# Editing a minibinder against a Schleiferiaceae TPM domain-containing protein

Target sequence: MLSDFLTSEEIERIEKAIEEAECVTSGEIRIHITSKHDYDDILLAAVDKFAELGMDNTQEHNGVLIFICPARKEFAIIGDEGINRLVGQDFWDATRDVMLAEFKKGLFANGIIKGVKQAGESLAKFFPGKKSSVNELPNHISYD

Starting minibinder sequence: DSKVDKVFKELSVLRPRSSKDVRAKLDPGFTEEQAIALAAKLKDQAAKETDPDEKRRFIVLAYLVLFKFQGQATVDN

The two are predicted to dock like this:
């Protein structure tokens, strides 16, 4: 169940990590945790949620979604066109592998935080910005 | 018709269950320039759609055509 996947303390740690990462970039990072999806692969489910959440609405197309289905033991990390023009597959492979290593230990919050920090470092490098009062995407962590 | 126009027509009626369904329409010899042009046509179609579900479907198709770099895994596979 979703309430068993992350504790309230773990959620607070993840939200703090996202806020810290977003402090130094115009990019945005969002986590979505789903109880199930009806697609044949996690990538299609992740892209569908990315569009549903309106994550393509950033000015520089630099949104990053971490999408997790605990029941299927699957996850994806995807980025919009802006970041994908600047990073290659090696970045996504490395970020996936860091998250996967923690998830295999059952350390789900740690894996998410490491993914957030790596995405945040890349966003800060390619989309450096001052702290912004504009919140282009409404929530850091969402569930269904 | 160009490859782009042909694939656009095929994708316009596609209800994918897998990202591979979309990739199969791009084989072989589909260039990055053609993928960008195809995604632009799909985004243009999404802008014309008034049904939110159809609008999202075209946006999803455009992103699947463009998303060549991502990370995914199954924890116990």
């Amino acid at each position: 169940m979703l309430s068993d996947f992350l504790t309230s303390e773990e959620i607070e740690r993840i939200e703090k990590a996202i806020e810290e990462a977003e402090c130094v970039t115009s990019g945005e990072i969002r986590i979505h945790i789903t109880s199930k999806h009806d697609y044949d692969d996690i990538l299609l489910a992740a892209v569908d949620k990315f569009a549903e959440l309106g994550m393509d609405n950033t000015q520089e197309h630099n949104g990053v979604l971490i999408f997790i289905c605990p029941a299927r033991k699957e996850f994806a990390i995807i980025g919009d066109e802006g970041i994908n023009r600047l990073v290659g597959q090696d970045f996504w492979d490395a970020t996936r592998d860091v998250m996967l290593a923690e998830f295999k230990k059952g350390l789900f919050a740690n894996g998410i935080i490491k993914g957030v920090k790596q995405a945040g470092e890349s966003l800060a490098k390619f989309f450096p910005g001052k702290k912004s009062s504009v919140n282009e995407l409404p929530n850091h962590i969402s569930y269904d | 018709d160009s490859k782009v126009d042909k694939v656009f027509k095929e994708l316009s009626v596609l209800r994918p269950r897998s990202s591979k369904d979309v990739r199969a329409k791009l084989d072989p010899g589909f260039t990055e320039e053609q993928a960008i042009a195809l995604a632009a046509k799909l985004k243009d179609q999404a802008a014309k759609e008034t049904d939110p579900d159809e609008k999202r479907r075209f946006i999803v198709l455009a992103y699947l055509v463009l998303f060549k770099f991502q990370g995914q895994a199954t924890v116990d596979n």

The site on this TPM domain-containing protein centres on a hydrophobic helical patch, L43, L44 and V47, bordered by acidic residues such as D41, D48 and E81. Beside it runs a strand, K73 to G79, with W92, R96 and L100 nearby. The 77-residue binder lays its fourth helix over the patch and pairs a short strand with the target's.

All structures and binding effects described here come from computation, not measurement. Each candidate edits the parent sequence, meaning the best binder so far.

## 1. S19F, K20R, L64W and Q70F

In the binder's second helix, S19 hydrogen-bonds to target D41, which K20 only grazes. Binder L64 rests on target V47, and loop residue Q70 meets target L43, I78 and Q89. These edits are predicted to destabilize the complex greatly.

The binder shifts. W64 adds target L44, but F19 loses the hydrogen bonds and F70 moves to target N84. Losing the polar anchor at D41 may contribute, though no edit is tested alone.

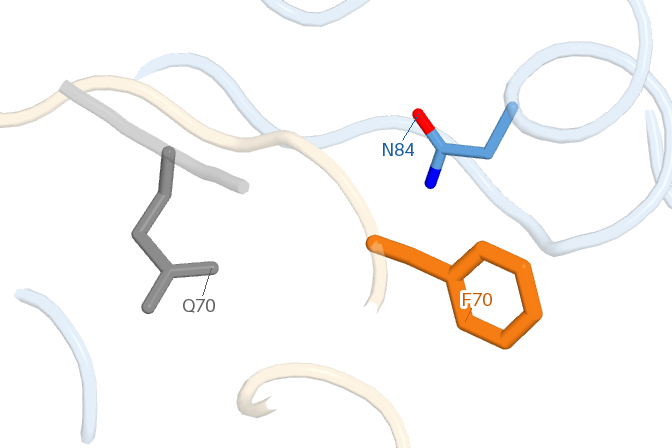
Q70F beside target N84, with the old binder laid onto the new pose, the old side chain gray, the new one orange and the target blue. Only one of the repeated predictions is pictured each time, with dashes for its possible hydrogen bonds; the text follows the consensus of the predictions, so the two can differ.

## 2. S18R and A73Y

Binder loop residue S18 hydrogen-bonds to target D41, while strand residue A73 sits against target F75, R96 and L100. With these edits, the complex is expected to form less readily.

R18 trades its hydrogen bond for contact with target D40. Y73 keeps the strand pairing and reaches target I77, but binder Q70 loses its bond to target Q89. The larger side chains may cost more in polar contacts than they add in packing.

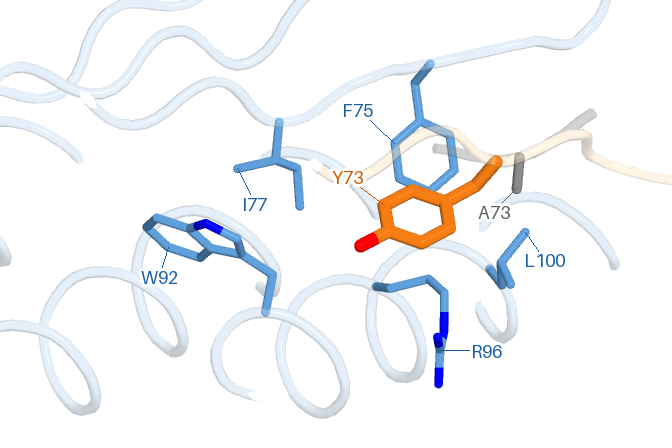
A73Y with target F75, I77, W92, R96 and L100.

## 3. F69L and Q72Y

At the end of the binder's fourth helix, F69 lies against target G88, Q89 and W92. In the following loop, Q72 touches target I42 and A76. With both edits, the target is predicted to find the binder a far tighter partner.

The binder repositions. Y72 settles on target L43 and I78, L69 only brushes target Q89, and binder A73 now pairs with target I77 instead of F75. An aromatic ring covering hydrophobic side chains plausibly favors this new strand alignment, although the smaller L69 may also help. This candidate becomes the parent sequence.

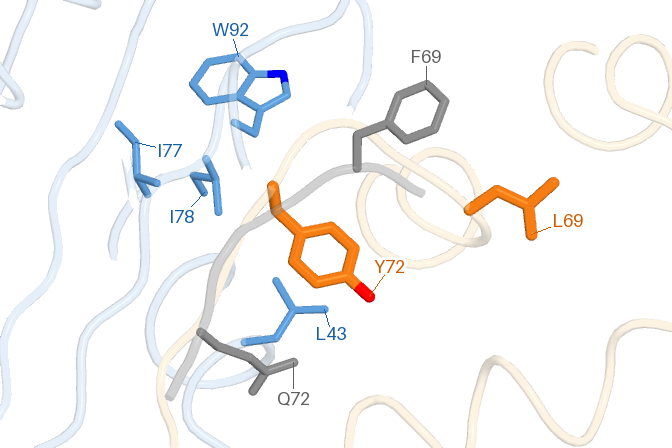
Q72Y and F69L with target L43, I77, I78 and W92, the old binder laid onto the new pose.

## 4. P16F, L69F, G71P and D76K

Binder P16 touches target L44, L69 grazes target Q89, and G71 makes backbone hydrogen bonds to target G79 and Q89. Binder D76 lies near the similarly charged target E74. The variant is expected to surpass the parent sequence in binding.

P71 nestles among target N84, G88, Q89 and W92, its backbone bonding to N84 and W92. K76 meets target I42, F16 stays on target L44, and the restored F69 has no lasting contact. Proline may stiffen the loop while lysine removes a repulsion, but their shares cannot be separated. All four edits are carried forward.

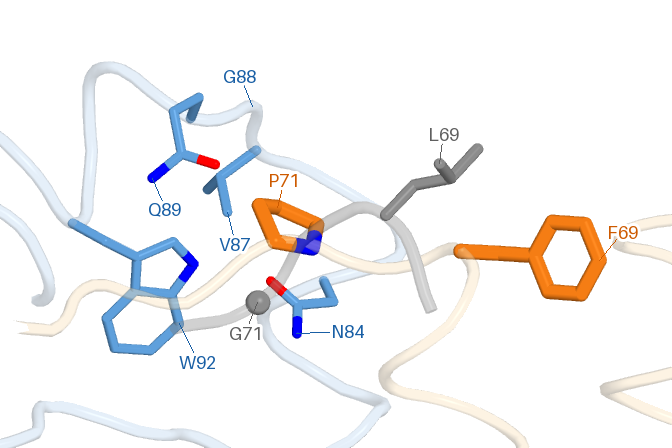
G71P and L69F with target N84, V87, G88, Q89 and W92.

## 5. I36E, R57K, A73E and N77I

Binder helix residues I36 and R57 make no persistent target contact. A73 touches target W92 and R96, and terminal N77 skims target R72 to E74. In the prediction, these edits leave the complex about as stable as before.

E73 forms a salt bridge with target R96 but approaches the acidic D93. Binder I77 pairs with target K73 and contacts F75, L100 and F103. Repulsion and contacts lost elsewhere may offset these gains. The parent sequence stays.

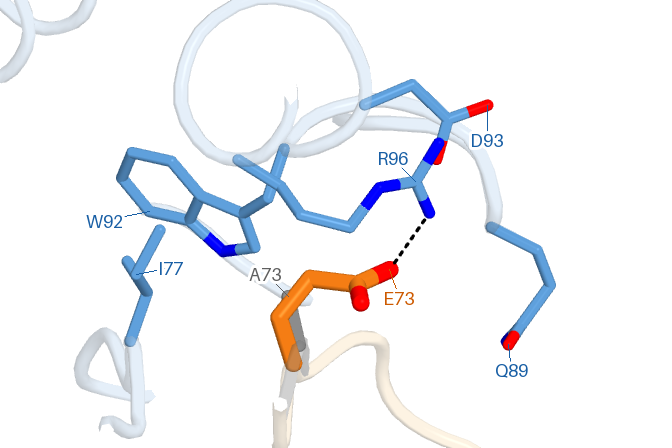
A73E with target I77, Q89, W92, D93 and R96.

## 6. V60L and Y72W

On the fourth helix, binder V60 contacts target V47 and D48, while Y72 covers target L43 and I78. If both are enlarged, the complex is predicted to form far less readily.

L60 keeps its partners, but W72 loses target I78, and binder R56 and I59 come off target A51. Extra bulk at either position could be disturbing a close fit.

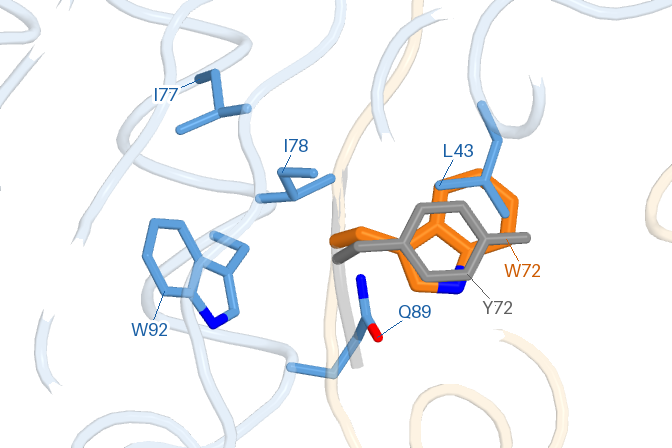
Y72W with target L43, I77, I78, Q89 and W92.

## 7. K43Y, R56K, V75I and K76F

Binder helix residues K43 and R56 form salt bridges with target E81 and D48, respectively. Strand residue V75 pairs with target F75, and K76 touches target I42. The target is expected to find this candidate a far looser partner.

No reliable binding arrangement emerges, so contacts cannot explain the result. Tyrosine cannot replace the salt bridge of K43, but that is only one possible cause.

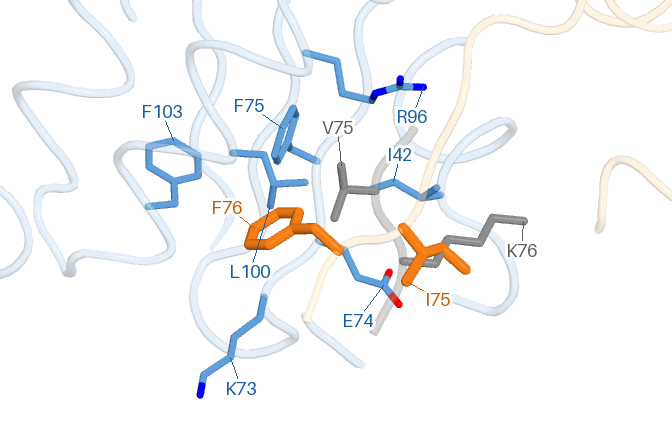
K76F and V75I laid onto the earlier design's pose, with target I42, F75, R96 and L100.

## 8. R56K and Q70M

Besides bridging to target D48, binder R56 lies along target A51 and E52. Q70 touches target N84. Given these edits, the variant is expected to roughly equal the parent sequence in binding.

K56 bridges to both target D48 and E52, and M70 touches target E81 and N84. Lysine appears to supply the positive charge this acidic edge favors, making R56K an unlikely sole cause of the previous result. Neither edit is kept.

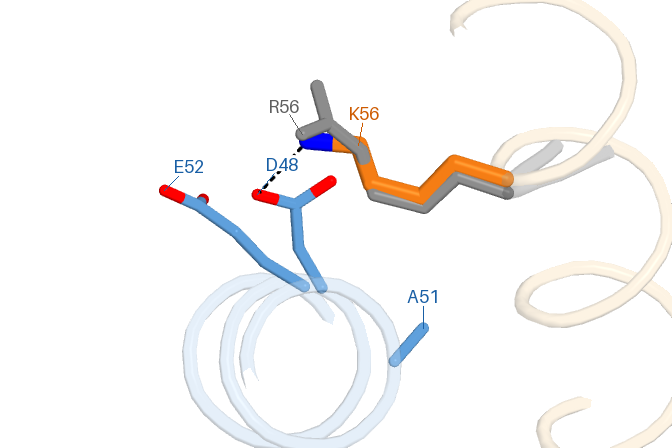
R56K with target D48, A51 and E52.

## 9. R56Q, Y63H, L64H and F67L

All four sit on the binder's fourth helix. R56 bridges to target D48, Y63 hydrogen-bonds to target D80, and L64 and F67 cover target L43 and V47. The computed outcome is a strongly destabilized complex.

Q56 retains only a hydrogen bond to the target backbone, H63 loses target D80, and L67 keeps only target L43. H64 holds its contacts but puts a polar ring on a hydrophobic surface. Both charge pairing and packing probably suffer.

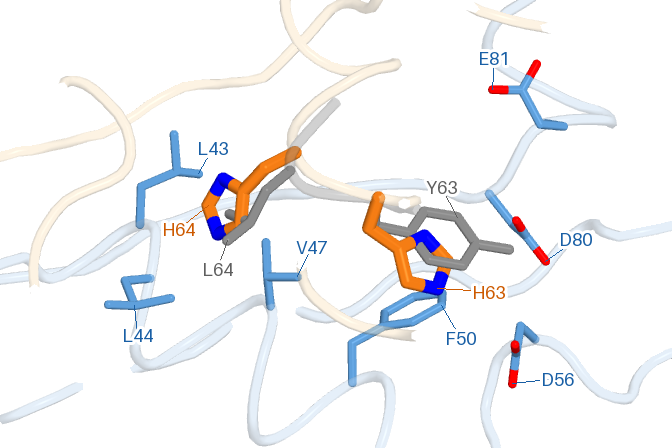
Y63H and L64H with target L43, L44, V47, F50, D56 and D80.

## 10. R56I, F67I, A73Q and T74E

Binder R56 pairs with target D48, and F67 spans target L43, V47 and I78. On the strand, A73 touches target W92 and R96, and T74 touches target I42 and A76. After these edits, the modelled complex forms far less readily.

Q73 gains hydrogen bonds to target D93 and R96. However, I56 has no salt bridge, I67 reaches only target L43, and E74 scarcely makes contact. The new bonds seem unable to repay those losses.

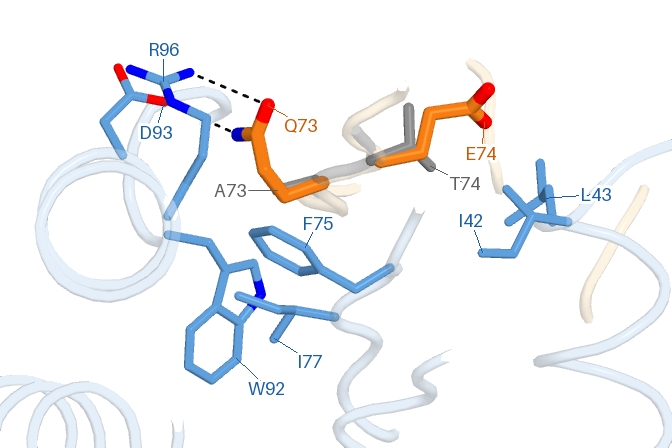
A73Q and T74E with target I42, I77, W92, D93 and R96.

## 11. S18R, S19K, P71F and K76Y

Binder S18 grazes target D41, to which S19 hydrogen-bonds. P71 sits by target N84 and W92, and K76 by target I42. These edits are predicted to make the binder a much looser partner.

K19 gains a salt bridge to target D41, and Y76 pairs with target K73. F71, however, moves to target L43 and V47, and binder Y72 loses target I78. The phenyl ring may be too large for proline's niche, forcing the loop to rearrange.

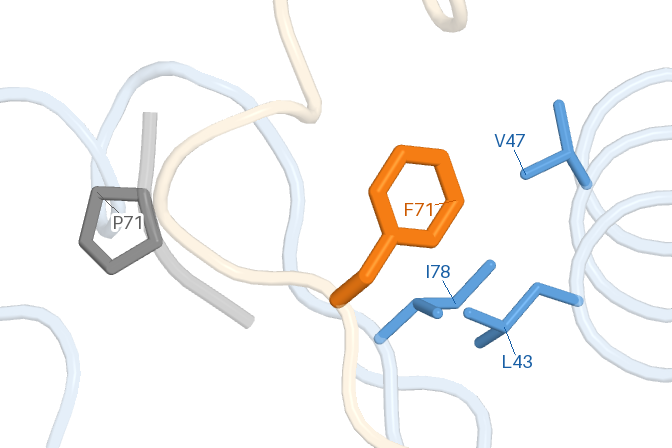
P71F with target L43, V47 and I78, the old binder laid onto the new pose.

## 12. R56N, V60I, F67M and Q70N

Binder R56 bridges to target D48, V60 and F67 share target V47, and Q70 meets target N84. The variant is expected to fall far short of the parent sequence in binding.

I60 and N70 preserve their contacts, but N56 hardly reaches target D48, M67 loses target V47, and binder Y63 releases target D80. Losing the charge at 56 and the ring at 67 is again a plausible cause.

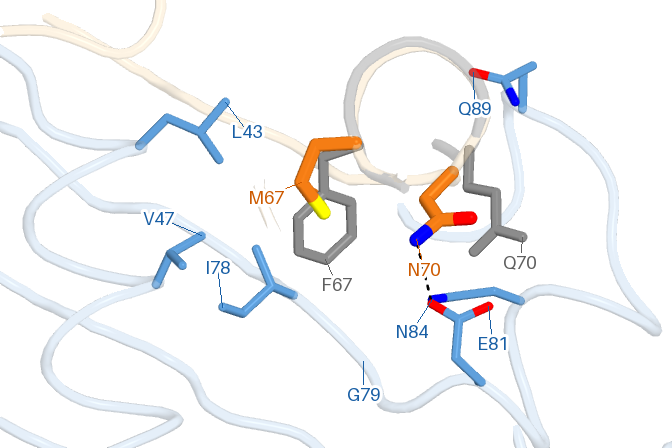
F67M and Q70N with target L43, V47, I78 and N84.

## 13. F16L, S18H, R56K and P71S

Binder F16 rests on target L44, with S18 loosely alongside. R56 bridges to target D48, and P71 fits against target N84 and W92. These edits leave the predicted stability essentially unchanged.

L16 keeps target L44, H18 touches target D40 and D41, and K56 bridges to target D48 and E52. S71 hydrogen-bonds to the backbone of target G88 and Q89, suggesting that another compact residue can stand in for proline. The parent sequence is retained.

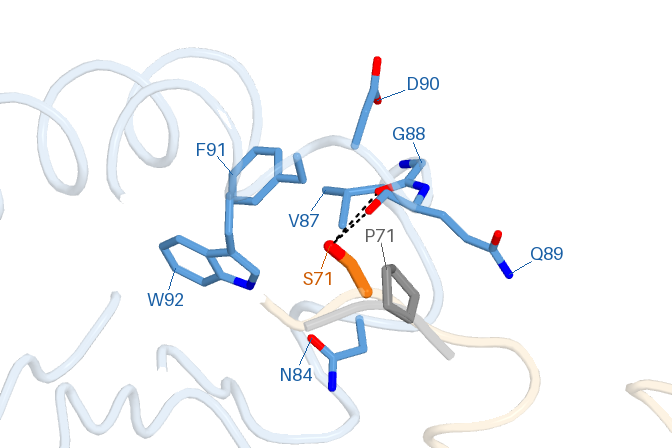
P71S with target N84, G88, Q89 and W92.

## 14. D5E, V13A, R23F and K41R

These residues lie in the binder's first three helices, and none holds a contact with the target. With the edits, the complex is expected to form about as readily.

Only F23 gains a partner, target L43. Binder L64, F67 and Y72 already cover that leucine, which may explain why more contact adds little. The edits are not carried forward.

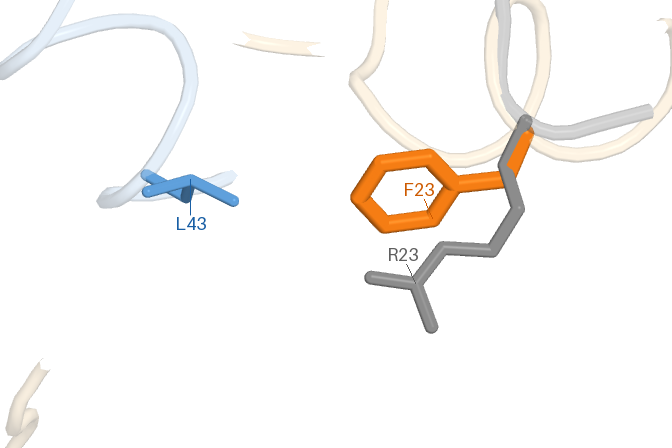
R23F beside target L43.

## 15. R56K and L64I

Binder R56 bridges to target D48, while L64 lies across target L43, L44 and V47. The target is predicted to find this candidate a similarly tight partner.

K56 again bridges to target D48 and E52, and I64 keeps leucine's partners. Preserving charge at one position and hydrophobic size at the other seems sufficient. The parent sequence stands.

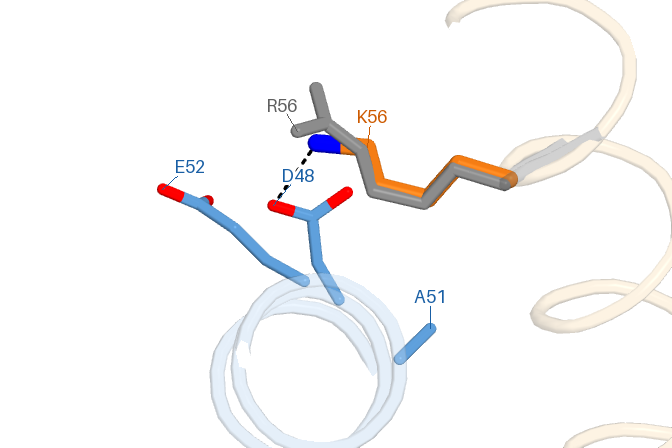
R56K beside target D48, A51 and E52.

## 16. I59L, Y63W, L66F and A73V

Along the binder's fourth helix, I59 touches target A51 and D56, Y63 bonds to target D80, and L66 meets target E81. A73 faces target W92 and R96. Predicted binding falls far below that of the parent sequence.

W63, F66 and V73 each touch more of the target, yet the hydrogen bond to target D80 disappears, L59 loses target D56, and binder F67 leaves target L43. The added bulk may prevent the helix from seating well.

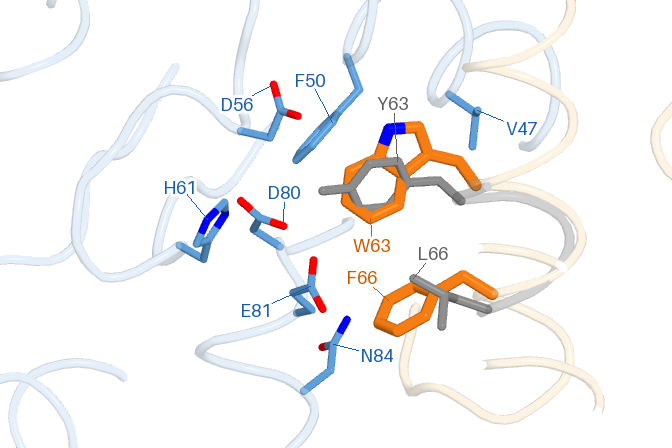
Y63W and L66F with target V47, F50, D56, D80, E81 and N84.

## 17. P71L and K76E

Binder P71 bonds through its backbone to target N84 and W92, and K76 leans on target I42. The pair of edits is computed to destabilize the complex severely.

L71 loses both bonds and touches only target W92, while E76 has no stable contact. Leucine may fit the loop poorly, and an acid at 76 may be unwelcome near this acidic target.

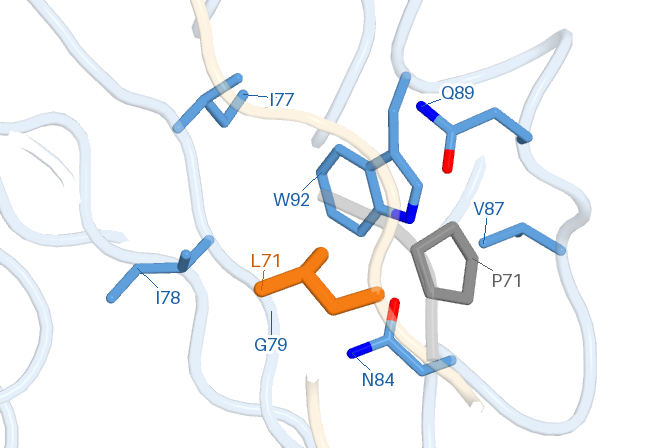
P71L with target N84, V87, Q89 and W92.

## 18. I59V, L66I, F67L and P71L

Binder I59 touches target A51 and D56, L66 meets target E81, F67 covers the hydrophobic patch, and P71 adjoins target N84 and W92. With these edits, the complex is predicted to form much less readily.

V59 keeps only target A51, I66 disengages, and L67 and L71 make glancing contacts. Binder Y72 also loses target I78 and Q89. Packing appears to loosen across both helix and loop, and the edits are discarded.

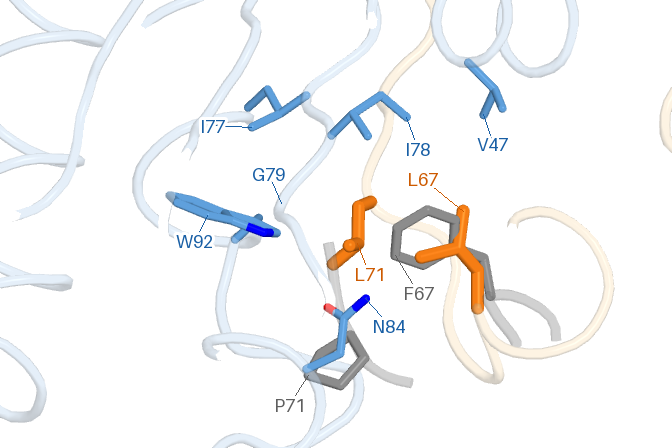
P71L and F67L with target V47, I78, G79, N84 and W92, the old binder laid onto the new pose.

## The resulting design

Candidate 4 is the best overall: DSKVDKVFKELSVLRFRSSKDVRAKLDPGFTEEQAIALAAKLKDQAAKETDPDEKRRFIVLAYLVLFKFQPYATVKN

It carries P16F, G71P, Q72Y and D76K, with position 69 back to phenylalanine, and is predicted to bind far better than the starting design.

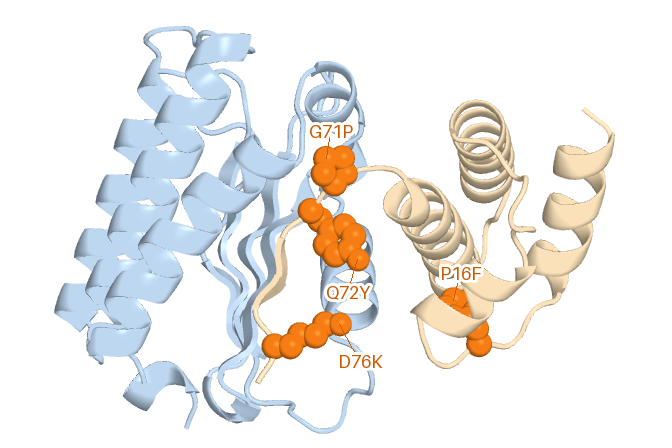
The final complex, with the target pale blue, the binder pale orange and side chains that differ from the start as orange spheres.

## What this target wants from a binder

Because the edits come in groups, preferences at single positions are inferences. The predictions favor hydrophobic cover over target L43, L44, V47 and I78, supplied by binder V60, leucine or isoleucine at 64, F67 and Y72. They also favor a compact residue at binder 71, proline or serine, leading into a strand whose A73 and V75 pair with target I77 and F75.

Around this core, the favored designs meet the target's acids with positive charges or hydroxyl groups: arginine or lysine at binder 56 for target D48, K43 for target E81, S19 for target D41, and Y63 for target D80. Lysine appears preferable to an acid at binder 76.

The predictions argue against neutral residues at binder 56, losing the ring at 67, bulky residues at 71, and tryptophan at 63, 64 or 72. They favor preserving the fit of helix, loop and strand over adding contacts that disturb it.